Researcher: This site on an alphaproteobacterial methyltransferase mixes charged arginines, exposed nonpolar side chains and open backbone groups. A binder has to cover the greasy parts without stranding the polar ones, and ours is a 63-residue minibinder.

The target sequence is MHVINPAGFEALFRANPDPWNYATSRFEAYKRGILLKACGPTIRGRALELACANGETTRALAPKCLRLLALDASATAVGEASHRLAGMETVTIRQALLPADLPRQPFDLIVVSELLYYLSASDSERLIVSLARSTAPGGRVVLLHHHVDFDDAAQHPNDAHRNAVRSLARIMSIVFHHRDRRFDCVAFARGR

The starting binder is MNILEFADDLSEEEFERVISTLPVKDEQTWTDPEDDKLYRTQEFDTPNGTLVYTVEIDEDELN

Predicted complex (target, then binder):
């Protein structure tokens, strides 16, 4: 169950209209900067972003990718992201329910941000193993998840993230790790 | 050359023809266990930095 529903969100903003927005905007920008650093300096031919939400991170990733496919289960999120990325011919935004709708193709970069704790442990393991196996040589998988439990979470975020890190580490090498009070970000590289 | 502008302006096939003229720094052919298809991953040096690009190939395209 979500800790704050839409009505509760509205009440919070009415009581204090700016500090969350200011802090969230600054924190989200910081988090996004760490995510981009984890992707590395290499331009990626084909990239996949899972759980793209409103497309803010998608917009930041696009300049580093020749082709970027961004997925989200929410039709509303896809609509908003599509609007935000309008006119960028290299970016495709699509609705997808994971792991069932995972594209069956390889990628040079895979970004998994704020997703895995919405999946069961078995589904998230299945997804992560599939992504690792479809990562091209020299490619990367980047994981980023916050630490705080949610009512809607199928798993504790730390457990989902830790288990994914363990699974990827069996197949790929860690090349970036940012430990933060509020989130953890790890990048894995596939060997040549 | 700005490789990202080419990616935005060209079809996939046209873009692949353009990058095929770039010096290849490294390459590998591999089979994706998820779909059993052959792929070629190439690393290029470009004026914009290092590019890694993966394309599906068939057996006729093996070197």
């Amino acid at each position: 169950m979500h800790v704050i529903n839409p009505a509760g969100f509205e009440a919070l903003f009415r009581a204090n209209p700016d500090p969350w927005n200011y802090a969230t905007s600054r924190f989200e920008a910081y988090k996004r900067g760490i995510l981009l650093k984890a992707c590395g300096p290499t331009i990626r031919g084909r990239a996949l972003e899972l759980a793209c939400a409103n497309g803010e991170t998608t917009r930041a990733l696009a300049p580093k990718c020749l082709r970027l496919l961004a997925l989200d289960a929410s039709a509303t999120a896809v609509g908003e992201a599509s609007h935000r990325l309008a006119g960028m011919e290299t970016v495709t935004i699509r609705q997808a329910l994971l792991p069932a709708d995972l594209p069956r193709q390889p990628f040079d970069l895979i970004v998994v941000s704020e997703l895995l704790y919405y999946l069961s442990a078995s589904d998230s393991e299945r997804l992560i193993v599939s992504l690792a196996r479809s990562t091209a040589p020299g490619g990367r998988v980047v994981l980023l998840h916050h630490h705080v439990d949610f009512d809607d979470a199928a798993q504790h975020p730390n457990d989902a993230h830790r288990n994914a890190v363990r699974s990827l580490a069996r197949i790929m090498s860690i090349v970036f790790h940012h430990r933060d009070r509020r989130f953890d970000c790890v990048a894995f590289a596939r060997g040549r | 050359m700005n490789i990202l502008e080419f990616a935005d302006d060209l079809s996939e096939e046209e873009f692949e023809r353009v990058i095929s003229t770039l010096p290849v720094k490294d390459e590998q052919t591999w089979t994706d266990p998820e779909d059993d298809k052959l792929y070629r991953t190439q690393e290029f040096d470009t004026p914009n930095g290092t590019l890694v690009y993966t394309v599906e190939i068939d057996e006729d395209e093996l070197n």

How do they meet?

Modeller: All the structures and binding outcomes here come from computation, with nothing measured. The binder's third strand pairs with the target backbone at Ile43 and Gly45, while its helices cover target Leu66. Binder Trp30 rests on target Pro106, Ala136 and Pro137, and acidic side chains reach target Arg46, Arg67 and Arg192. This design is our first baseline.

Researcher: Does the mutant E12V+Q28P+E34L bind more tightly or more loosely than the baseline?

Modeller: More loosely, by prediction, and with no reliable pose. Binder Glu12 had salt bridges to target Arg46 and Arg67, Gln28 touched target Pro137, and Glu34 met target Arg104 and Arg133. Valine cannot form those bridges and proline can distort a strand, but the effects cannot be separated.

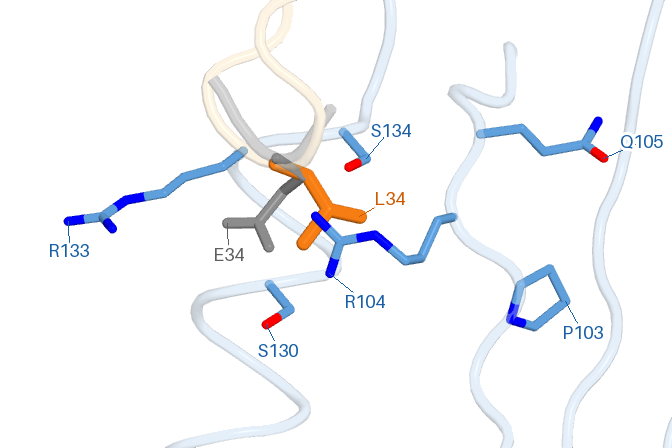
E34L overlaid on the earlier pose near target Arg104 and Arg133, with the old side chain gray, the new one orange and target residues blue. Dashes in these pictures mark polar contacts in a single prediction; some don't hold up in repeat predictions, and the text doesn't count them.

Researcher: With L4F, does the binder become less sticky?

Modeller: No, it is predicted to become stickier. In the first helix, binder Leu4 only grazes the target, whereas phenylalanine settles against target Ile43, Pro63 and Leu66. The larger ring probably reaches nonpolar surface that leucine leaves uncovered. This becomes the baseline.

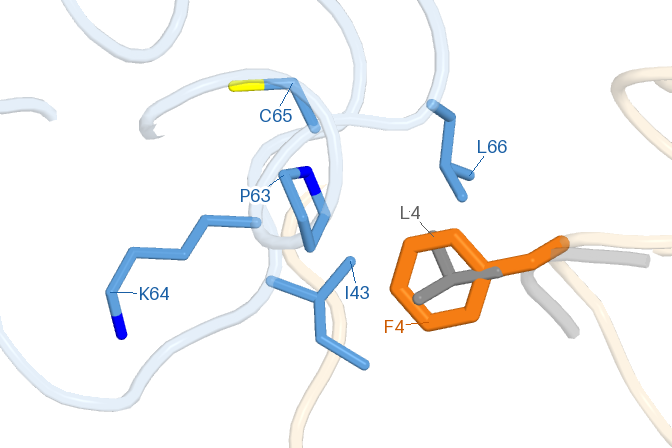
L4F beside target Ile43, Pro63 and Leu66.

Researcher: Which direction does binding move with Q28D?

Modeller: Sharply downward in the prediction, leaving no dependable pose. Binder Gln28, in the first strand, lay against target Pro137 and Arg192. An acid near arginine sounds attractive, but aspartate is shorter, costly to bury and a poor strand former, any of which might matter.

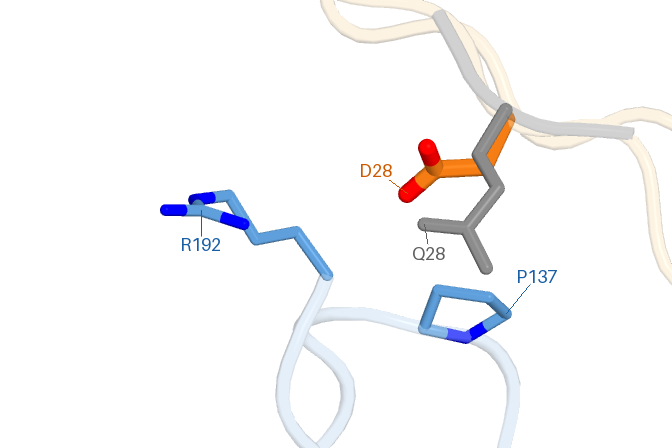
Q28D superimposed on the earlier pose near target Pro137 and Arg192.

Researcher: Would A7Q+D26Q+L51I be preferred over the baseline?

Modeller: No, the baseline is predicted to bind far better, and the mutant's placement is uncertain. Binder Ala7 and Leu51 both touched target Leu66, with Leu51 also on target Ile43, while Asp26 only brushed target Arg192. Reshaping the nonpolar cluster may be the trouble, though no mutation is isolated.

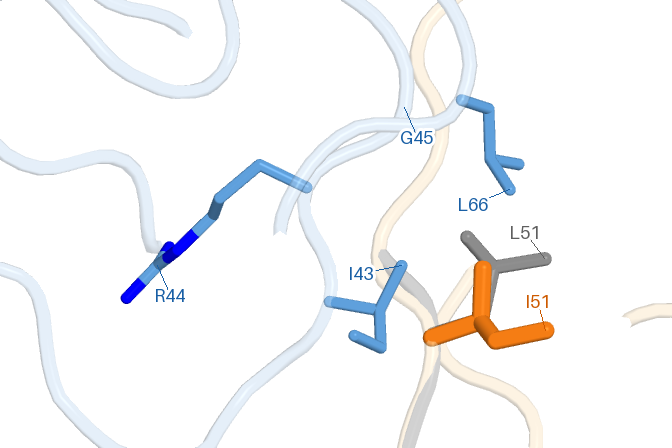
L51I with target Ile43, Gly45 and Leu66.

Researcher: Consider E12D+E43V+V52I. Does it raise, lower or preserve binding?

Modeller: It raises predicted binding. Binder Asp12 bridges target Arg46 and Arg67, where the baseline's glutamate reached only Arg46. Ile52 keeps the strand pairing and trades contact with target Asp108 for Arg44 and Gly138. Binder position 43 has no lasting contact either way. The credit belongs to the set, and all three mutations enter the baseline.

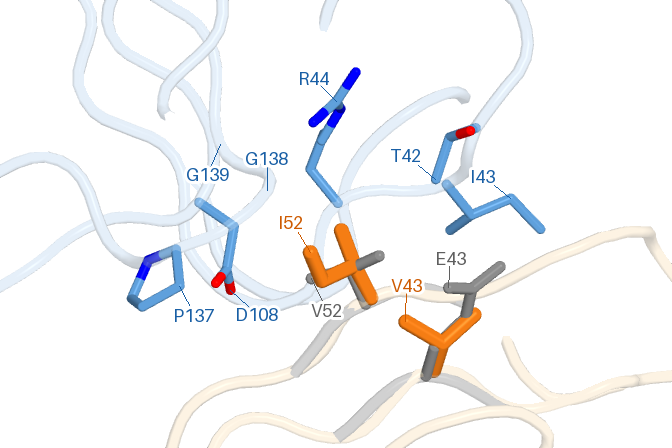
V52I and E43V, with target Thr42, Arg44 and Gly138.

Researcher: Would F4L+L51H outcompete the baseline?

Modeller: No, it is expected to lose badly, with no convincing pose. Binder Phe4 and Leu51 both covered target Ile43 and Leu66. Giving up the useful ring while adding a polar histidine plausibly undermines that shared patch.

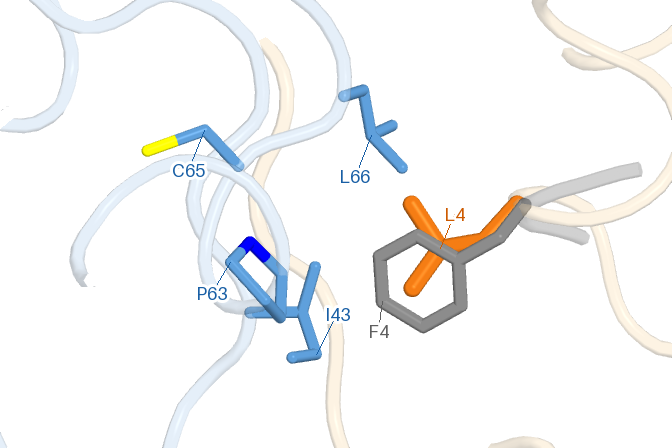
F4L near target Ile43, Pro63 and Leu66.

Researcher: Is E34W a tighter or a looser binder?

Modeller: Neither; modelled binding is about the same. In its loop, binder Glu34 had salt bridges to target Arg104 and Arg133 and a backbone hydrogen bond to Arg104. Tryptophan simply lies against Arg133. Those bridges seem replaceable, perhaps because water competes for them. The baseline keeps glutamate.

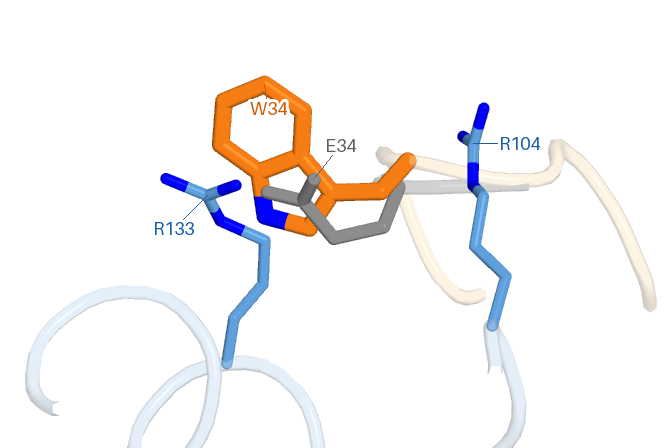
E34W with target Arg104 and Arg133.

Researcher: Does D8A+Q28D+V55D make the binder less sticky?

Modeller: Yes, much less in the prediction, and no pose is trustworthy. Binder Asp8 had hydrogen bonded to the backbone of target Glu89, Gln28 touched target Pro137, and Val55 had no stable partner. Q28D was damaging alone and could account for this, so we learn little about the others.

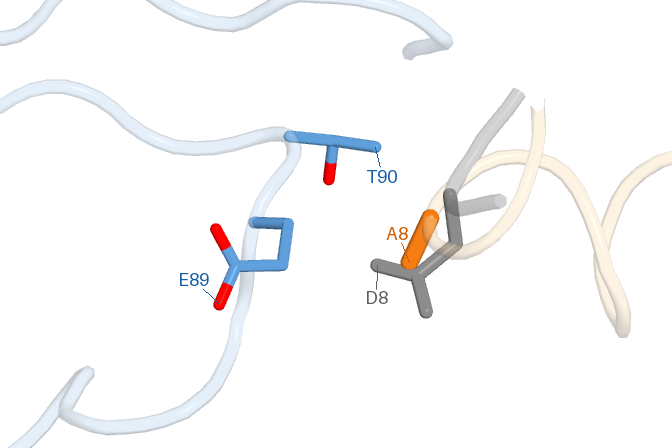
D8A placed on the earlier pose beside target Glu89 and Thr90.

Researcher: Which way does D26E move binding?

Modeller: Nowhere; the prediction stays flat. Either acid at this position in the binder's first strand touches target Arg192 and forms a salt bridge with it. The flexible arginine probably accommodates both lengths. Asp26 stays.

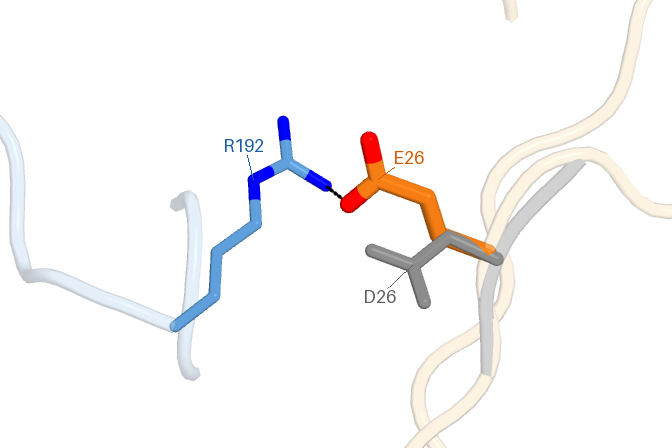
D26E next to target Arg192.

Researcher: Would F4A+A7Q be preferred for engaging the target?

Modeller: No, the baseline has the better computed binding. Binder Ala4 loses the ring's hold on target Ile43, Pro63 and Leu66. Gln7 stays on Leu66 and swaps a backbone bond to target Arg67 for hydrogen bonds to the backbone of target Ala62, Pro63 and Cys65. These apparently cannot replace the ring, although glutamine may carry its own cost.

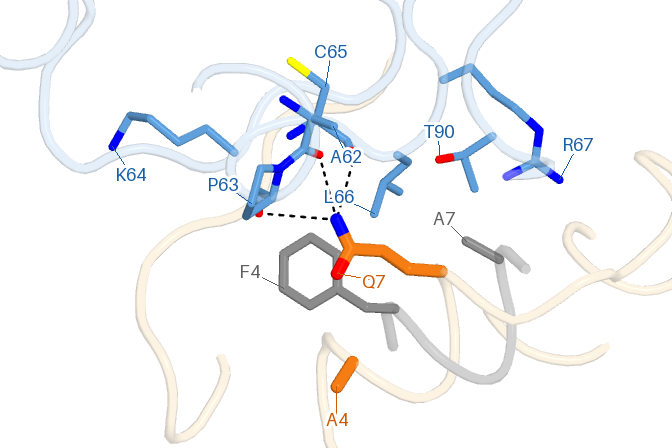
A7Q and F4A by target Ala62, Pro63, Cys65 and Leu66.

Researcher: Consider I52Y+Y53F. What happens to binding?

Modeller: It is predicted to fall. Binder Tyr52 preserves the strand pairing but loses contact with target Arg44. Phe53 gains contact with target Leu66 but, lacking a hydroxyl, drops the hydrogen bond to target Arg46. Binder Glu16 also loses its bridge to that arginine. Weaker engagement of these arginines may be responsible.

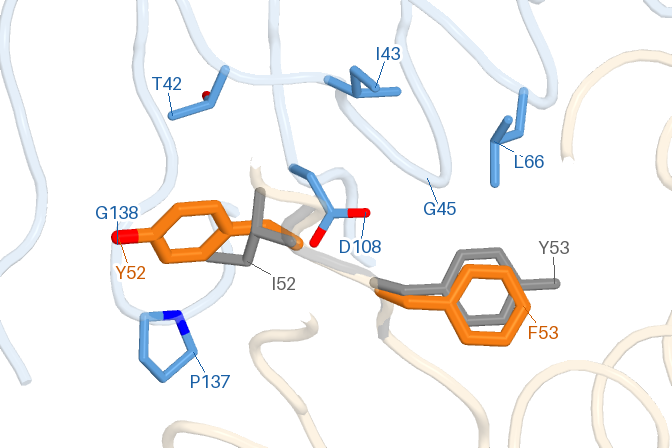
I52Y and Y53F with target Thr42, Gly45, Leu66 and Gly138.

Researcher: Would V55D outcompete the baseline?

Modeller: Plausibly not; the predictions look evenly matched. Binder Val55, in the third strand, had no steady partner, and aspartate gains a salt bridge to target Arg46. However, binder Asp12 loses its own bridge to Arg46, so the arginine seems merely to change partners. Val55 remains.

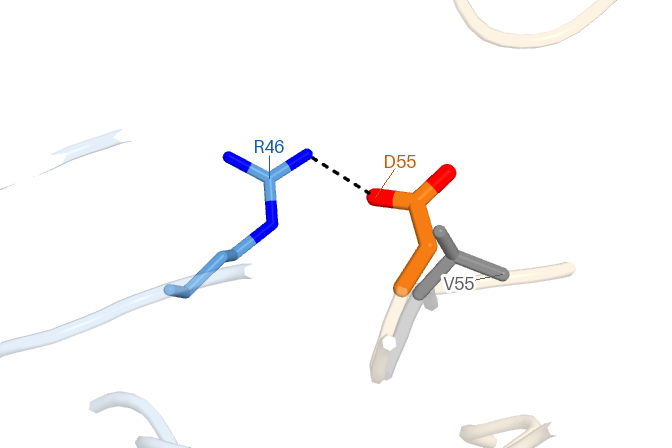
V55D beside target Arg46.

Researcher: Does F15L+E34K+T54D bind more tightly or more loosely?

Modeller: Far more loosely, the prediction says, without a credible pose. Binder Phe15 covered target Leu66, Glu34 paired with target Arg104 and Arg133, and Thr54 hydrogen bonded to target Asp108. The mutant shrinks the first contact and brings like charges together at the other sites. Any of these could hurt.

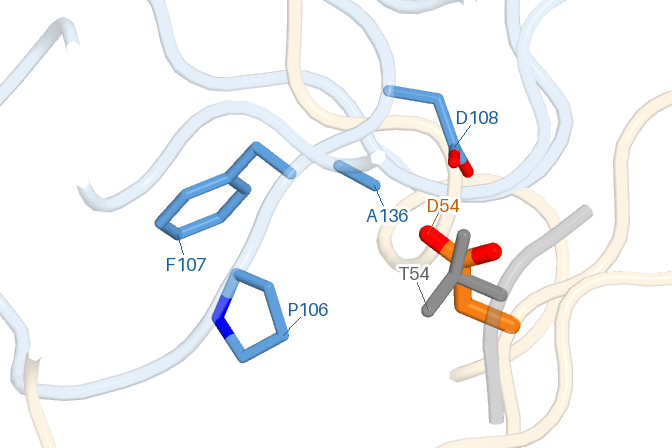
T54D mapped onto the earlier pose near target Asp108 and Ala136.

Researcher: With D8A+N48D, does the binder become less sticky?

Modeller: No, it is predicted to become much stickier. Binder Ala8 gives up the hydrogen bond to target Glu89 and only skims target Arg67 and Thr90. Binder loop position 48 hardly touches target Ile43, before or after. Elsewhere, binder Asp32 and Pro33 engage target Ser134 and Arg133, while binder Thr54 loses its contacts. Removing an acid near Glu89 may ease repulsion, but the contacts do not explain so large a gain. Both mutations join the baseline.

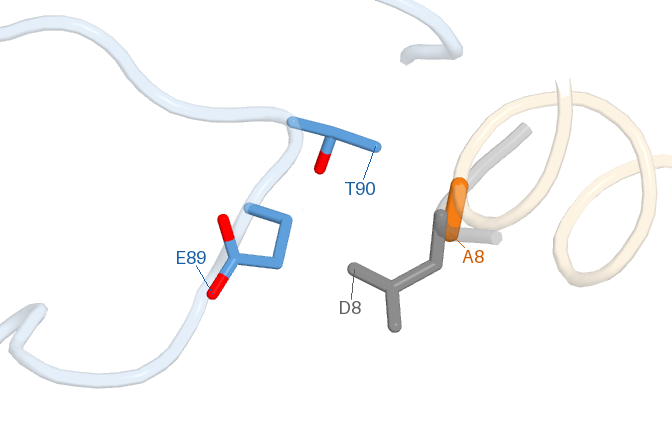
D8A near target Glu89 and Thr90.

Researcher: Which direction does binding take with F15M+D26E?

Modeller: Downward, as modelled. In the second helix, binder Met15 still touches target Leu66 and adds target Arg67, while Glu26 keeps the bridge to target Arg192. Binder Asp32 lets go of target Ser134. Since D26E was neutral earlier, methionine is the likelier cause.

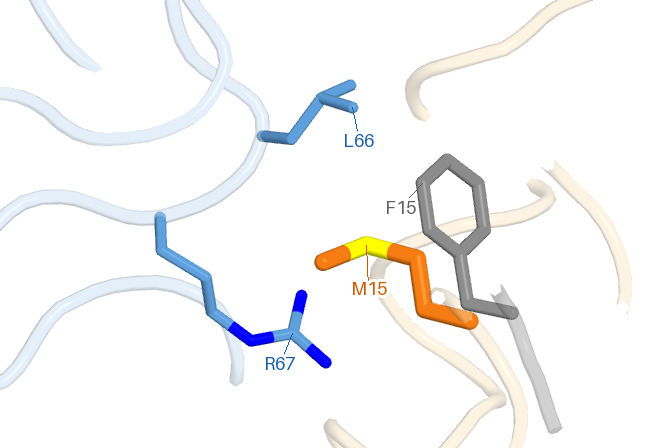
F15M with target Leu66 and Arg67.

Researcher: Would F15M alone be preferred over the baseline?

Modeller: No, the prediction favors the baseline. Methionine again reaches target Leu66 and Arg67, where binder Phe15 met only Leu66, so touching more residues does not guarantee a gain. A rigid ring may cover Leu66 better or support the binder's own fold.

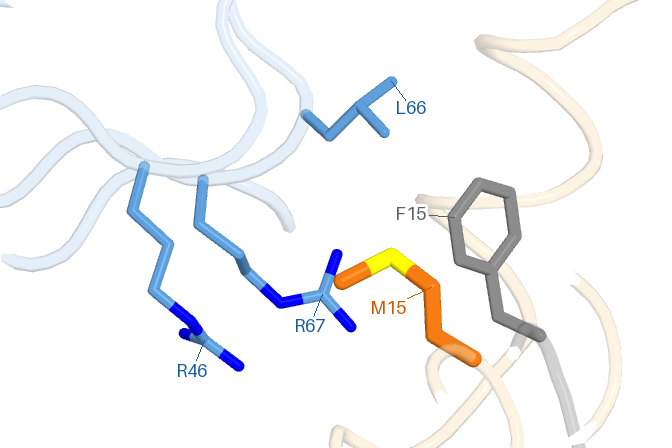
F15M among target Arg46, Leu66 and Arg67.

Researcher: Consider A7L+F15M+D26E. Does it raise, lower or preserve binding?

Modeller: It preserves predicted binding. Binder Leu7 and Met15 both lie on target Leu66, and the backbone bond to target Arg67 shifts from binder position 7 to 8. Glu26 has no steady contact, and binder Phe4 slips off target Pro63 and Leu66. Compared with F15M+D26E, leucine appears to make up the deficit, perhaps by adding nonpolar bulk. The baseline is unchanged.

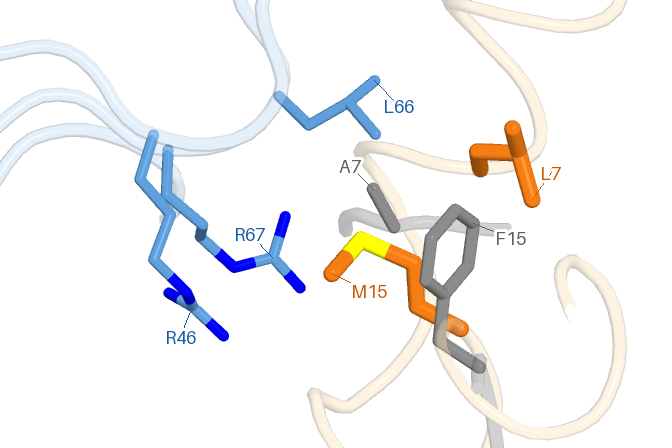
A7L and F15M around target Leu66 and Arg67.

Researcher: Would F4R+G49L+L51Y outcompete the baseline?

Modeller: No, it is predicted to lose by a wide margin. Binder Arg4 scarcely meets target Pro63 and Leu66, where phenylalanine covered both along with target Ile43 and Lys64. Binder Leu49 gains contact with Ile43, and Tyr51 touches Ile43 and Leu66 as leucine did. Replacing the ring with a charge is a likely cause, though the other mutations may contribute.

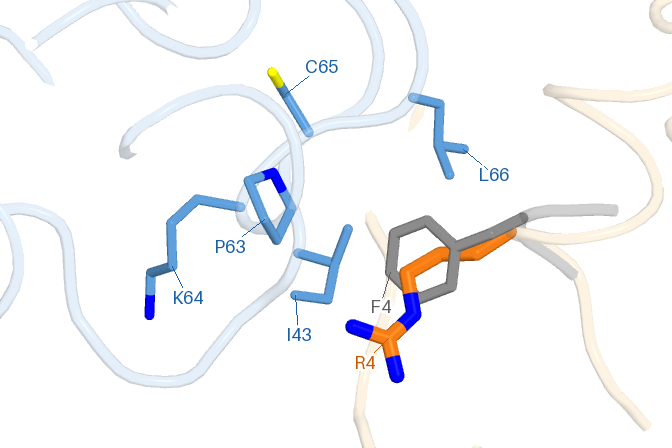
F4R beside target Ile43, Pro63, Lys64 and Leu66.

Researcher: Which design comes out best overall?

Modeller: The one carrying L4F+D8A+E12D+E43V+N48D+V52I, which has a confidently modelled interface and far better predicted binding than the start.

Its sequence is MNIFEFAADLSDEEFERVISTLPVKDEQTWTDPEDDKLYRTQVFDTPDGTLIYTVEIDEDELN

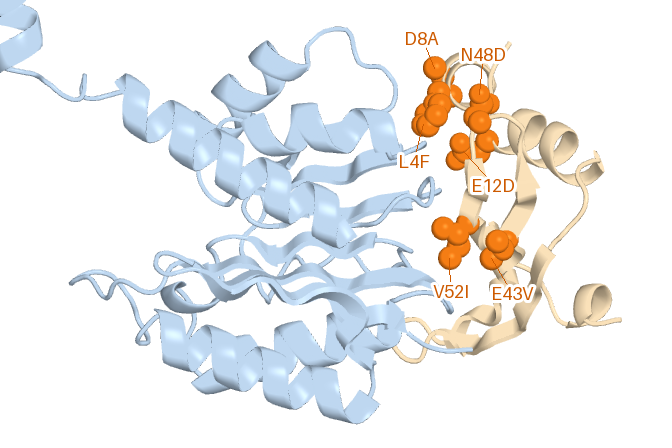
The final complex, with the target pale blue, the binder pale orange and side chains that differ from the start as orange spheres.

Researcher: So what does this target want from a binder?

Modeller: The predictions favor nonpolar cover over target Ile43, Pro63 and Leu66. Phenylalanine at binder positions 4 and 15 has the clearest support, with Ala7, Leu51 and Tyr53 completing the cluster. Binder Thr50 and Ile52 pair with the target backbone at Ile43 and Gly45. Binder Gln28 and Trp30 sit on target Pro137, and Trp30 and Tyr39 on target Pro106, although those two aromatics are never varied here.

Around these contacts, the predictions favor acids facing arginines: binder Asp12 toward target Arg46 and Arg67, and either acid at 26 toward target Arg192. Position 34 accepts glutamate or tryptophan against target Arg133, and another acid competing for Arg46 adds nothing. Binder Ala8 and Asp48 are favored as a pair.

They argue against aspartate at binder position 28 and methionine alone at 15. Less firmly, because the mutations come in groups, they also disfavor small or charged side chains at 4, histidine at 51, and like charges facing each other across the interface.